# Reading a nanobody interface on a DUF4224 protein, mutation by mutation

The surface this nanobody covers is a largely helical patch on a DUF4224 domain-containing protein from Comamonadaceae. Leucines, a valine and two tryptophans lie there alongside glutamines and glutamates.

Target sequence: MSEYLSNAELHQLTGYARSAEQTAWLKFRSIPHKQDGSRVIVSRVHVQSWLEGKPVLARAGMNVAAIR

Starting nanobody: QVQLVESGGGLVQAGGSLRLSCAASGLFLVAAIVAWFRRAPGKEREFVAAIRWYNGRTYYADSVKGRFTISRDHAKNTVSLQMNSLRPEDTAVYYCAARLLLRLGSIGSPESYSYWGQGTRVTVSA

Every structure and every effect on binding described here is computed, not measured. Residues are numbered sequentially along each chain, without an antibody numbering scheme.

At the start, the binder meets the target through G26, F28 and V30 in its CDR1 loop, Y54 in CDR2, and L100, L101 and L102 in CDR3. Each design is made from, and compared with, the template, meaning the best design so far.

## A to F at position 31

Q: Tell me what A to F at position 31 does to predicted affinity.

A: It lowers it. Binder A31 only grazes target L13 and L51, and with phenylalanine the nanobody has no reliable pose. A rigid ring may be too bulky for this spot.

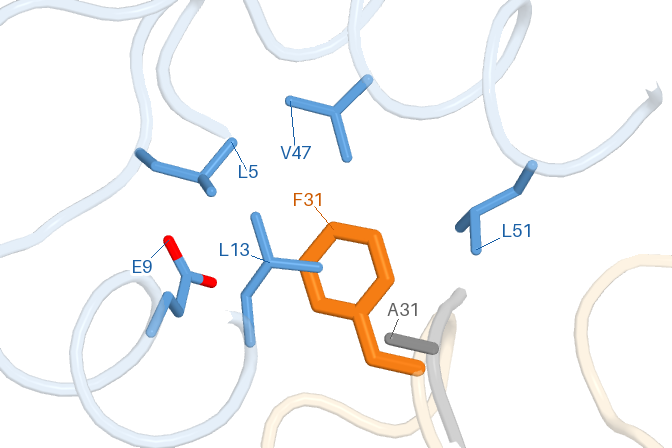
A to F at position 31, with the old side chain gray, the new one orange, and target L5, E9, L13, V47 and L51 blue. In every panel, a dashed line is a polar contact in that particular model; the discussion ignores those that don't recur across predictions.

## G to D at position 26

Q: In which direction does G to D at position 26 push predicted binding?

A: Downward. The backbone of binder G26 hydrogen-bonds to target Q12, whereas the aspartate design cannot be placed with confidence. Glycine allows backbone angles that other residues resist, and the loop may need that freedom.

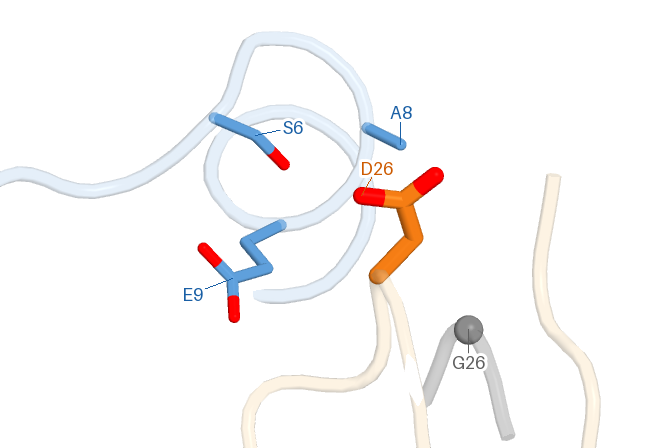
G to D at position 26, with target S6, A8 and E9.

## L to K at position 27

Q: Is L to K at position 27 deleterious to modelled binding?

A: Yes, it is deleterious. Binder L27 merely brushes target Q12, yet lysine leaves the pose uncertain. So faint a contact does not explain the loss; perhaps leucine helps shape CDR1.

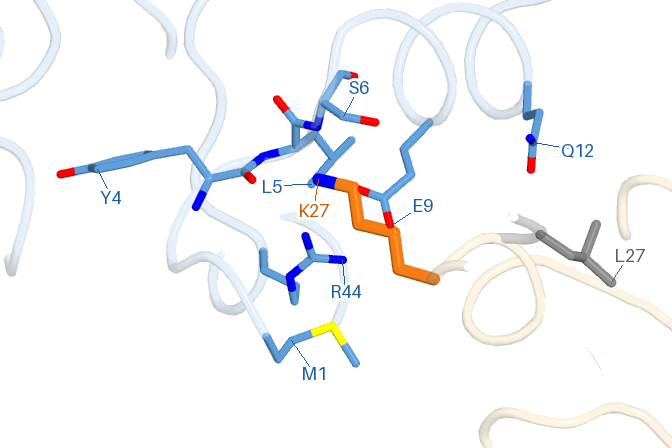
L to K at position 27, laid onto the template's pose, with target residues including L5, E9 and Q12.

## F to S at position 28 and L to S at position 101

Q: Tell me what F to S at position 28 and L to S at position 101 do to computed affinity.

A: They lower it. Binder F28 packs against target L5, E9, Q12, L13 and V47, and binder L101 against target L51. With two small polar serines, no dependable pose emerges. Lost hydrophobic surface is a likely cause, though the two effects cannot be separated.

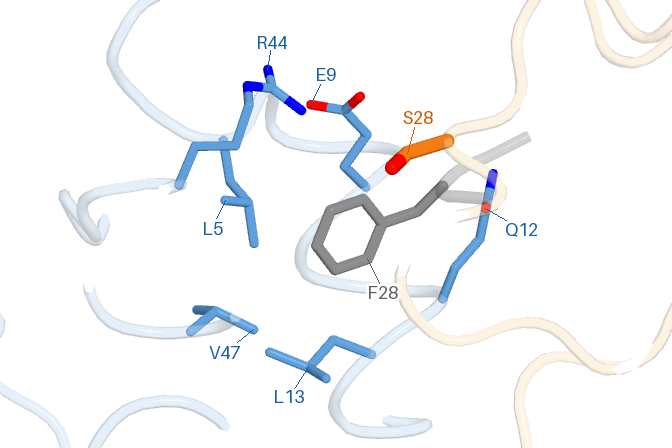
F to S at position 28, laid onto the template's pose, with target L5, E9, Q12, L13, R44 and V47.

## A to I at position 31

Q: In which direction does A to I at position 31 push predicted binding?

A: Upward, and this design becomes the template. Where alanine scarcely reaches the target, binder I31 packs against target Q12 and L13, although binder F28 stops packing on Q12. Isoleucine seems to fill space that alanine leaves empty, without the bulk of phenylalanine.

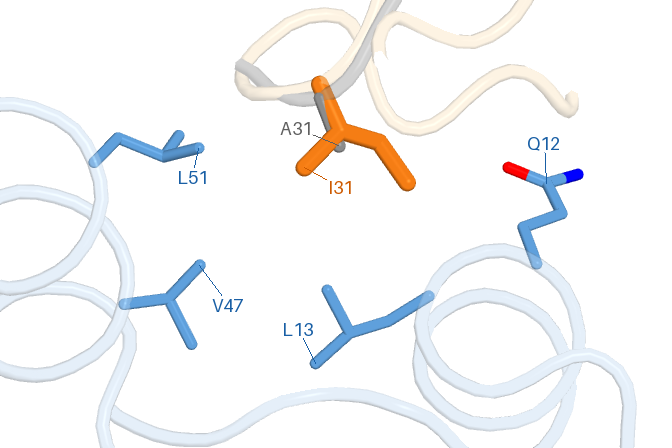
A to I at position 31, with target Q12, L13, V47 and L51.

## V to L at position 30

Q: Is V to L at position 30 deleterious to predicted binding?

A: No; it is advantageous, and L30 joins I31 in the template. Binder V30 only skims target V47, Q48 and L51, while leucine, one carbon longer, rests against all three. Binder F28 trades packing on target V47 for Q12, and binder Y54 loses its hydrogen bond to the target's L51 backbone. Better coverage of this helix plausibly outweighs that loss.

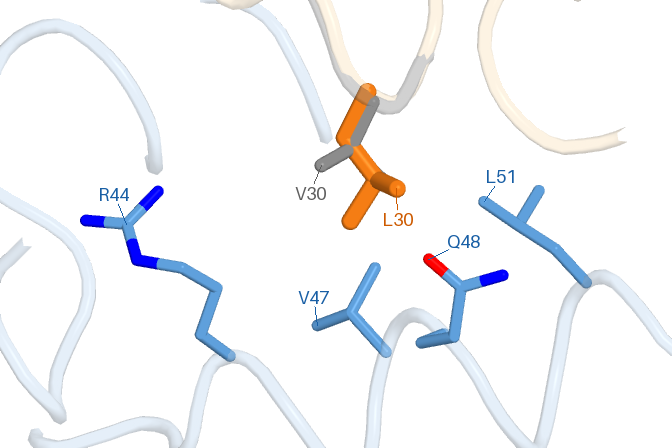
V to L at position 30, with target R44, V47, Q48 and L51.

## F to R at position 28 and Y to K at position 54

Q: Tell me what F to R at position 28 and Y to K at position 54 do to expected affinity.

A: They lower it sharply. Binder F28 lies against target L5, E9, Q12 and L13, and binder Y54 against target L51 and E52. Positive charges might seem suited to those glutamates, but the design has no trustworthy pose. Covering the leucines probably matters more, though neither mutation can be blamed alone.

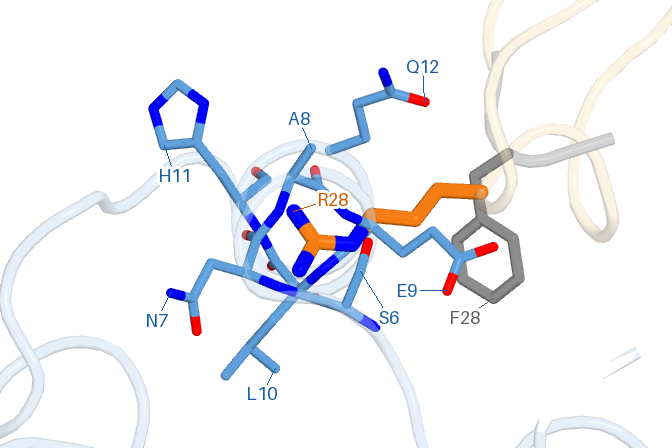
F to R at position 28, laid onto the template's pose, with target S6 through Q12.

## F to L at position 28

Q: In which direction does F to L at position 28 push modelled binding?

A: Downward. Binder L28 keeps the backbone hydrogen bond to target Q12 and the packing on L5 and E9, but loses the packing on Q12 and L13. Being hydrophobic is apparently not enough without the ring's breadth.

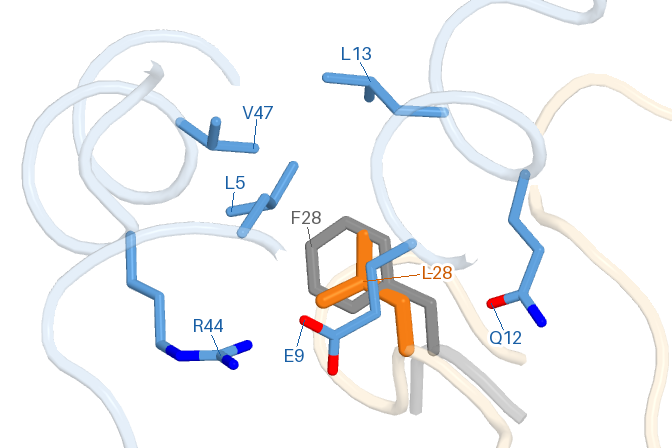
F to L at position 28, with target L5, E9, Q12, L13, R44 and V47.

## L to N at position 102

Q: Is L to N at position 102 deleterious to predicted binding?

A: No, it is about neutral, and the template keeps leucine. Binder L102 leans on target W25, whereas asparagine makes only glancing contact with target L13. The tryptophan contact therefore appears to contribute little.

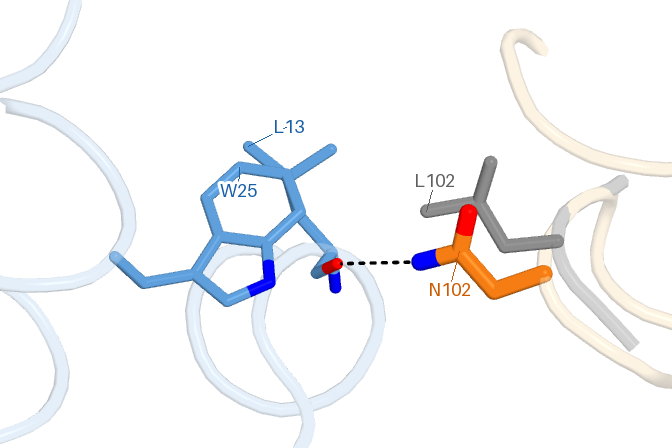
L to N at position 102, with target L13 and W25.

## G to E at position 26

Q: Tell me what G to E at position 26 does to computed affinity.

A: It lowers it greatly. Binder G26 makes its backbone hydrogen bond to target Q12, but glutamate, like aspartate, leaves the placement in doubt. Both add a side chain and a negative charge, so either loop strain or repulsion from target E9 could be responsible.

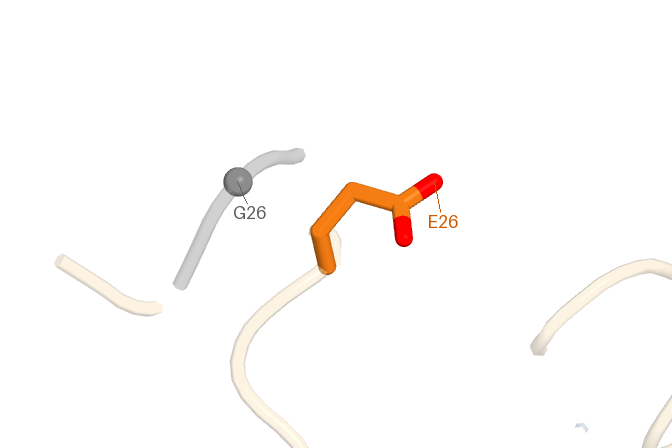
G to E at position 26, with no target residue near enough to be drawn.

## Y to V at position 54

Q: In which direction does Y to V at position 54 push predicted binding?

A: Downward. Both side chains pack against target L51 and E52, so the contact partners do not explain the drop. The smaller valine may cover them less fully.

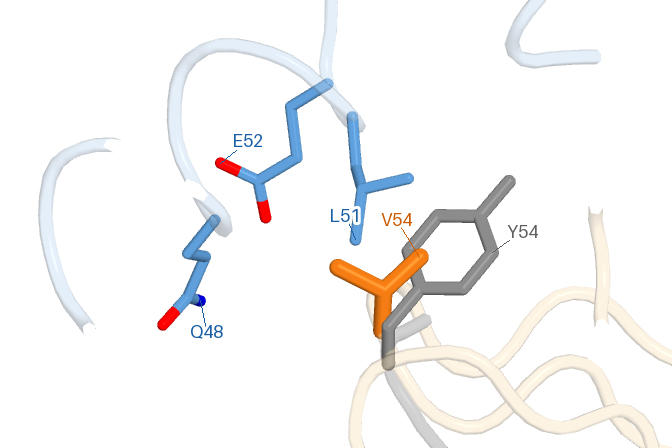
Y to V at position 54, with target Q48, L51 and E52.

## I to A at position 31

Q: Is I to A at position 31 deleterious to modelled binding?

A: Yes, strongly. In this template binder I31 nestles against target Q12, L13 and L51, while alanine hardly reaches the two leucines. Binder Y54 regains its hydrogen bond to the target's L51 backbone, which seems a poor exchange for the lost packing.

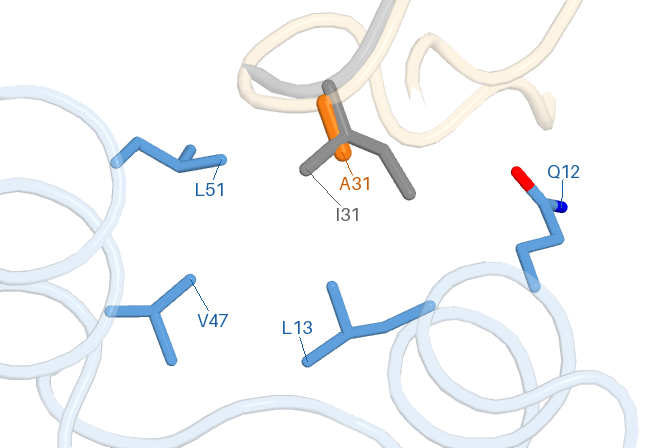
I to A at position 31, with target Q12, L13, V47 and L51.

## L to H at position 30

Q: Tell me what L to H at position 30 does to predicted affinity.

A: It lowers it steeply. Binder L30 sits on target V47, Q48 and L51, and histidine yields no convincing pose. A flat, polar ring is probably ill matched to this mostly aliphatic patch.

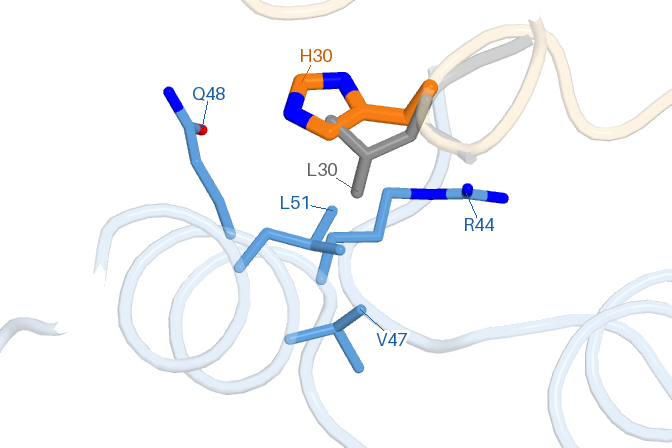
L to H at position 30, with target R44, V47, Q48 and L51.

## L to T at position 27 and F to I at position 28

Q: In which direction do L to T at position 27 and F to I at position 28 push computed binding?

A: Far downward. Binder L27 lightly touches target Q12, and binder F28 spans target L5, E9, Q12 and L13; after both mutations the pose is unresolved. Two adjacent side chains that branch close to the backbone may distort CDR1, or the missing ring may be the main cost.

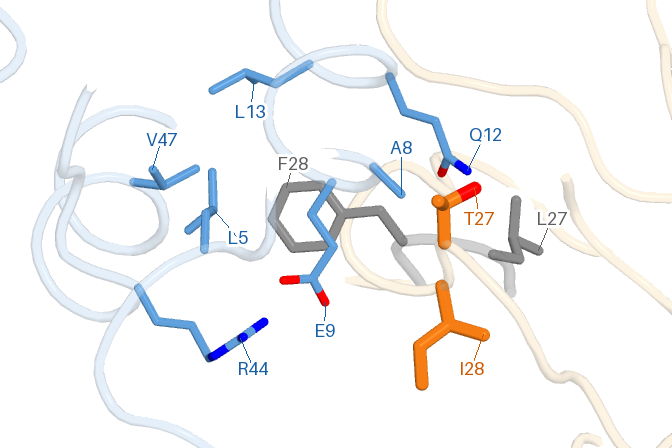
L to T at position 27 and F to I at position 28, laid onto the template's pose, with target residues including L5, E9, Q12 and L13.

## I to N at position 31

Q: Is I to N at position 31 deleterious to predicted binding?

A: Yes, severely. The packing of binder I31 on target Q12, L13 and L51 gives way to an uncertain pose. Asparagine is not much smaller, but burying its amide against leucines, whose side chains offer no hydrogen bonds, is likely costly.

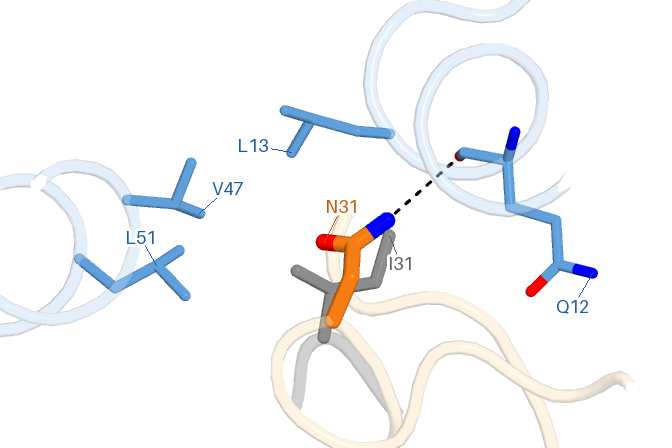
I to N at position 31, with target Q12, L13, V47 and L51.

## L to Y at position 100

Q: Tell me what L to Y at position 100 does to expected affinity.

A: It lowers it. Binder Y100 keeps leucine's packing on target Q12 and adds a hydrogen bond to it. Binder Y54 also bonds to the target's L51 backbone, and binder L101 and L102 gain packing on target L51 and W50, respectively. These gains leave the decline unexplained: more contacts need not mean a better design.

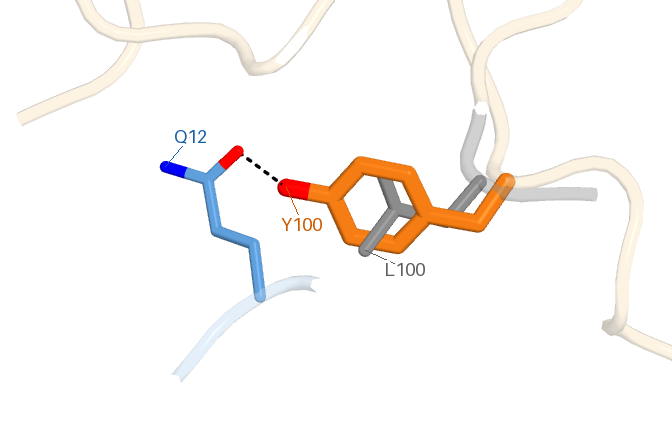
L to Y at position 100, with target Q12.

## Y to F at position 54

Q: In which direction does Y to F at position 54 push predicted binding?

A: Nowhere; it stays roughly put, and the template keeps tyrosine. Phenylalanine lies on target L51 and E52 as tyrosine does. Taken with the valine result, this suggests that the ring matters more than its hydroxyl.

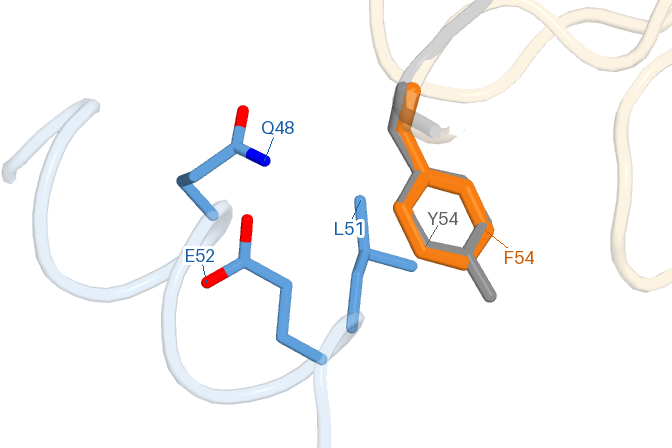
Y to F at position 54, with target Q48, L51 and E52.

## L to N at position 100 and L to P at position 104

Q: Are L to N at position 100 and L to P at position 104 together deleterious to modelled binding?

A: No; they are advantageous, and both enter the template. Binder N100 replaces packing on target Q12 with a hydrogen bond to its backbone. Binder Y54 recovers its bond to the target's L51 backbone, and binder L102 gains packing on target W50. Position 104 makes no lasting target contact before or after, though proline may stiffen CDR3. Either mutation, or both, could account for the gain.

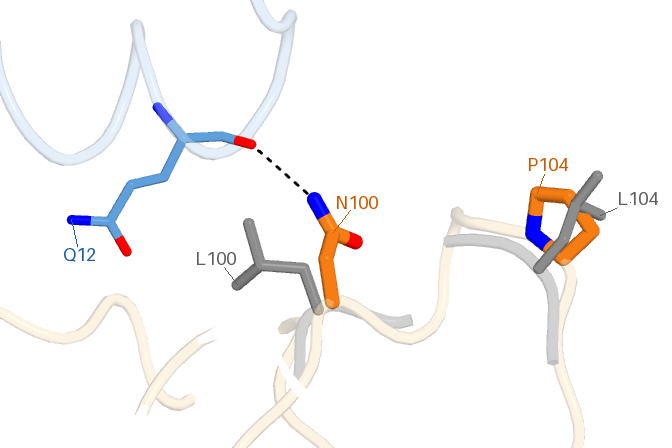
L to N at position 100 and L to P at position 104, with target Q12.

## I to L at position 31

Q: Tell me what I to L at position 31 does to predicted affinity.

A: It lowers it a great deal. Binder L31 still packs against target L13 and L51 but loses Q12, and binder F28 loses its packing on target L13. The two residues are isomers, so the position of the branch appears to decide the fit.

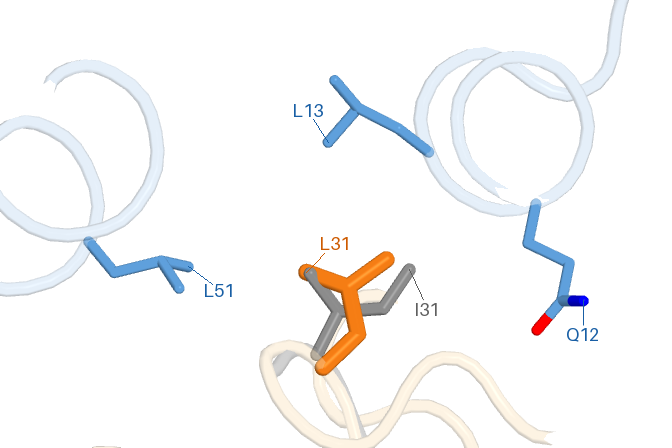
I to L at position 31, with target Q12, L13 and L51.

## The resulting design

The best design carries V to L at position 30, A to I at position 31, L to N at position 100 and L to P at position 104. It is predicted to bind far better than the start, and its interface is modelled with confidence.

Final nanobody: QVQLVESGGGLVQAGGSLRLSCAASGLFLLIAIVAWFRRAPGKEREFVAAIRWYNGRTYYADSVKGRFTISRDHAKNTVSLQMNSLRPEDTAVYYCAARNLLRPGSIGSPESYSYWGQGTRVTVSA

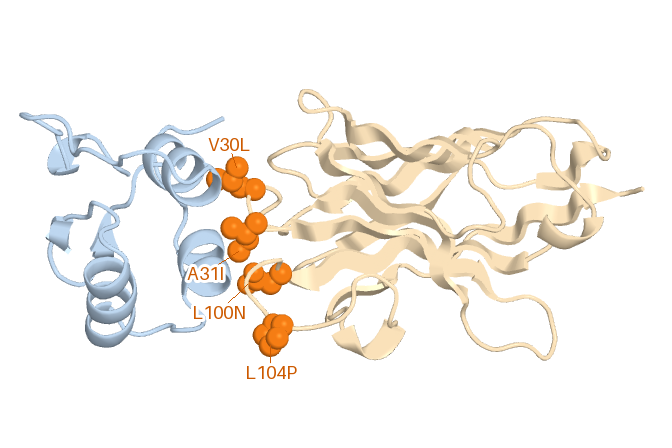
The whole final complex, with the target pale blue, the binder pale orange, and side chains that differ from the start as orange spheres.

## What this target wants from a binder

The predictions favor a CDR1 that fits closely against the target's helices. Binder position 28 does best with a phenylalanine ring across target L5, E9, Q12 and L13. Position 30 prefers leucine on target V47, Q48 and L51, and position 31 prefers isoleucine in particular against target Q12, L13 and L51. In CDR2, position 54 does well with either tyrosine or phenylalanine over target L51 and E52.

Target Q12 is the main polar partner, hydrogen-bonding to the backbones of binder G26 and F28 and, through its own backbone, to binder N100. That asparagine is favored together with P104 and is untested alone. Position 102 is more forgiving, accepting leucine or asparagine.

The predictions argue against acidic residues at binder position 26, lysine at 27, tyrosine at 100, polar side chains at 30 or 31, and removing the ring at 28 or 54. Even among hydrophobic residues, they favor a matching shape over added bulk.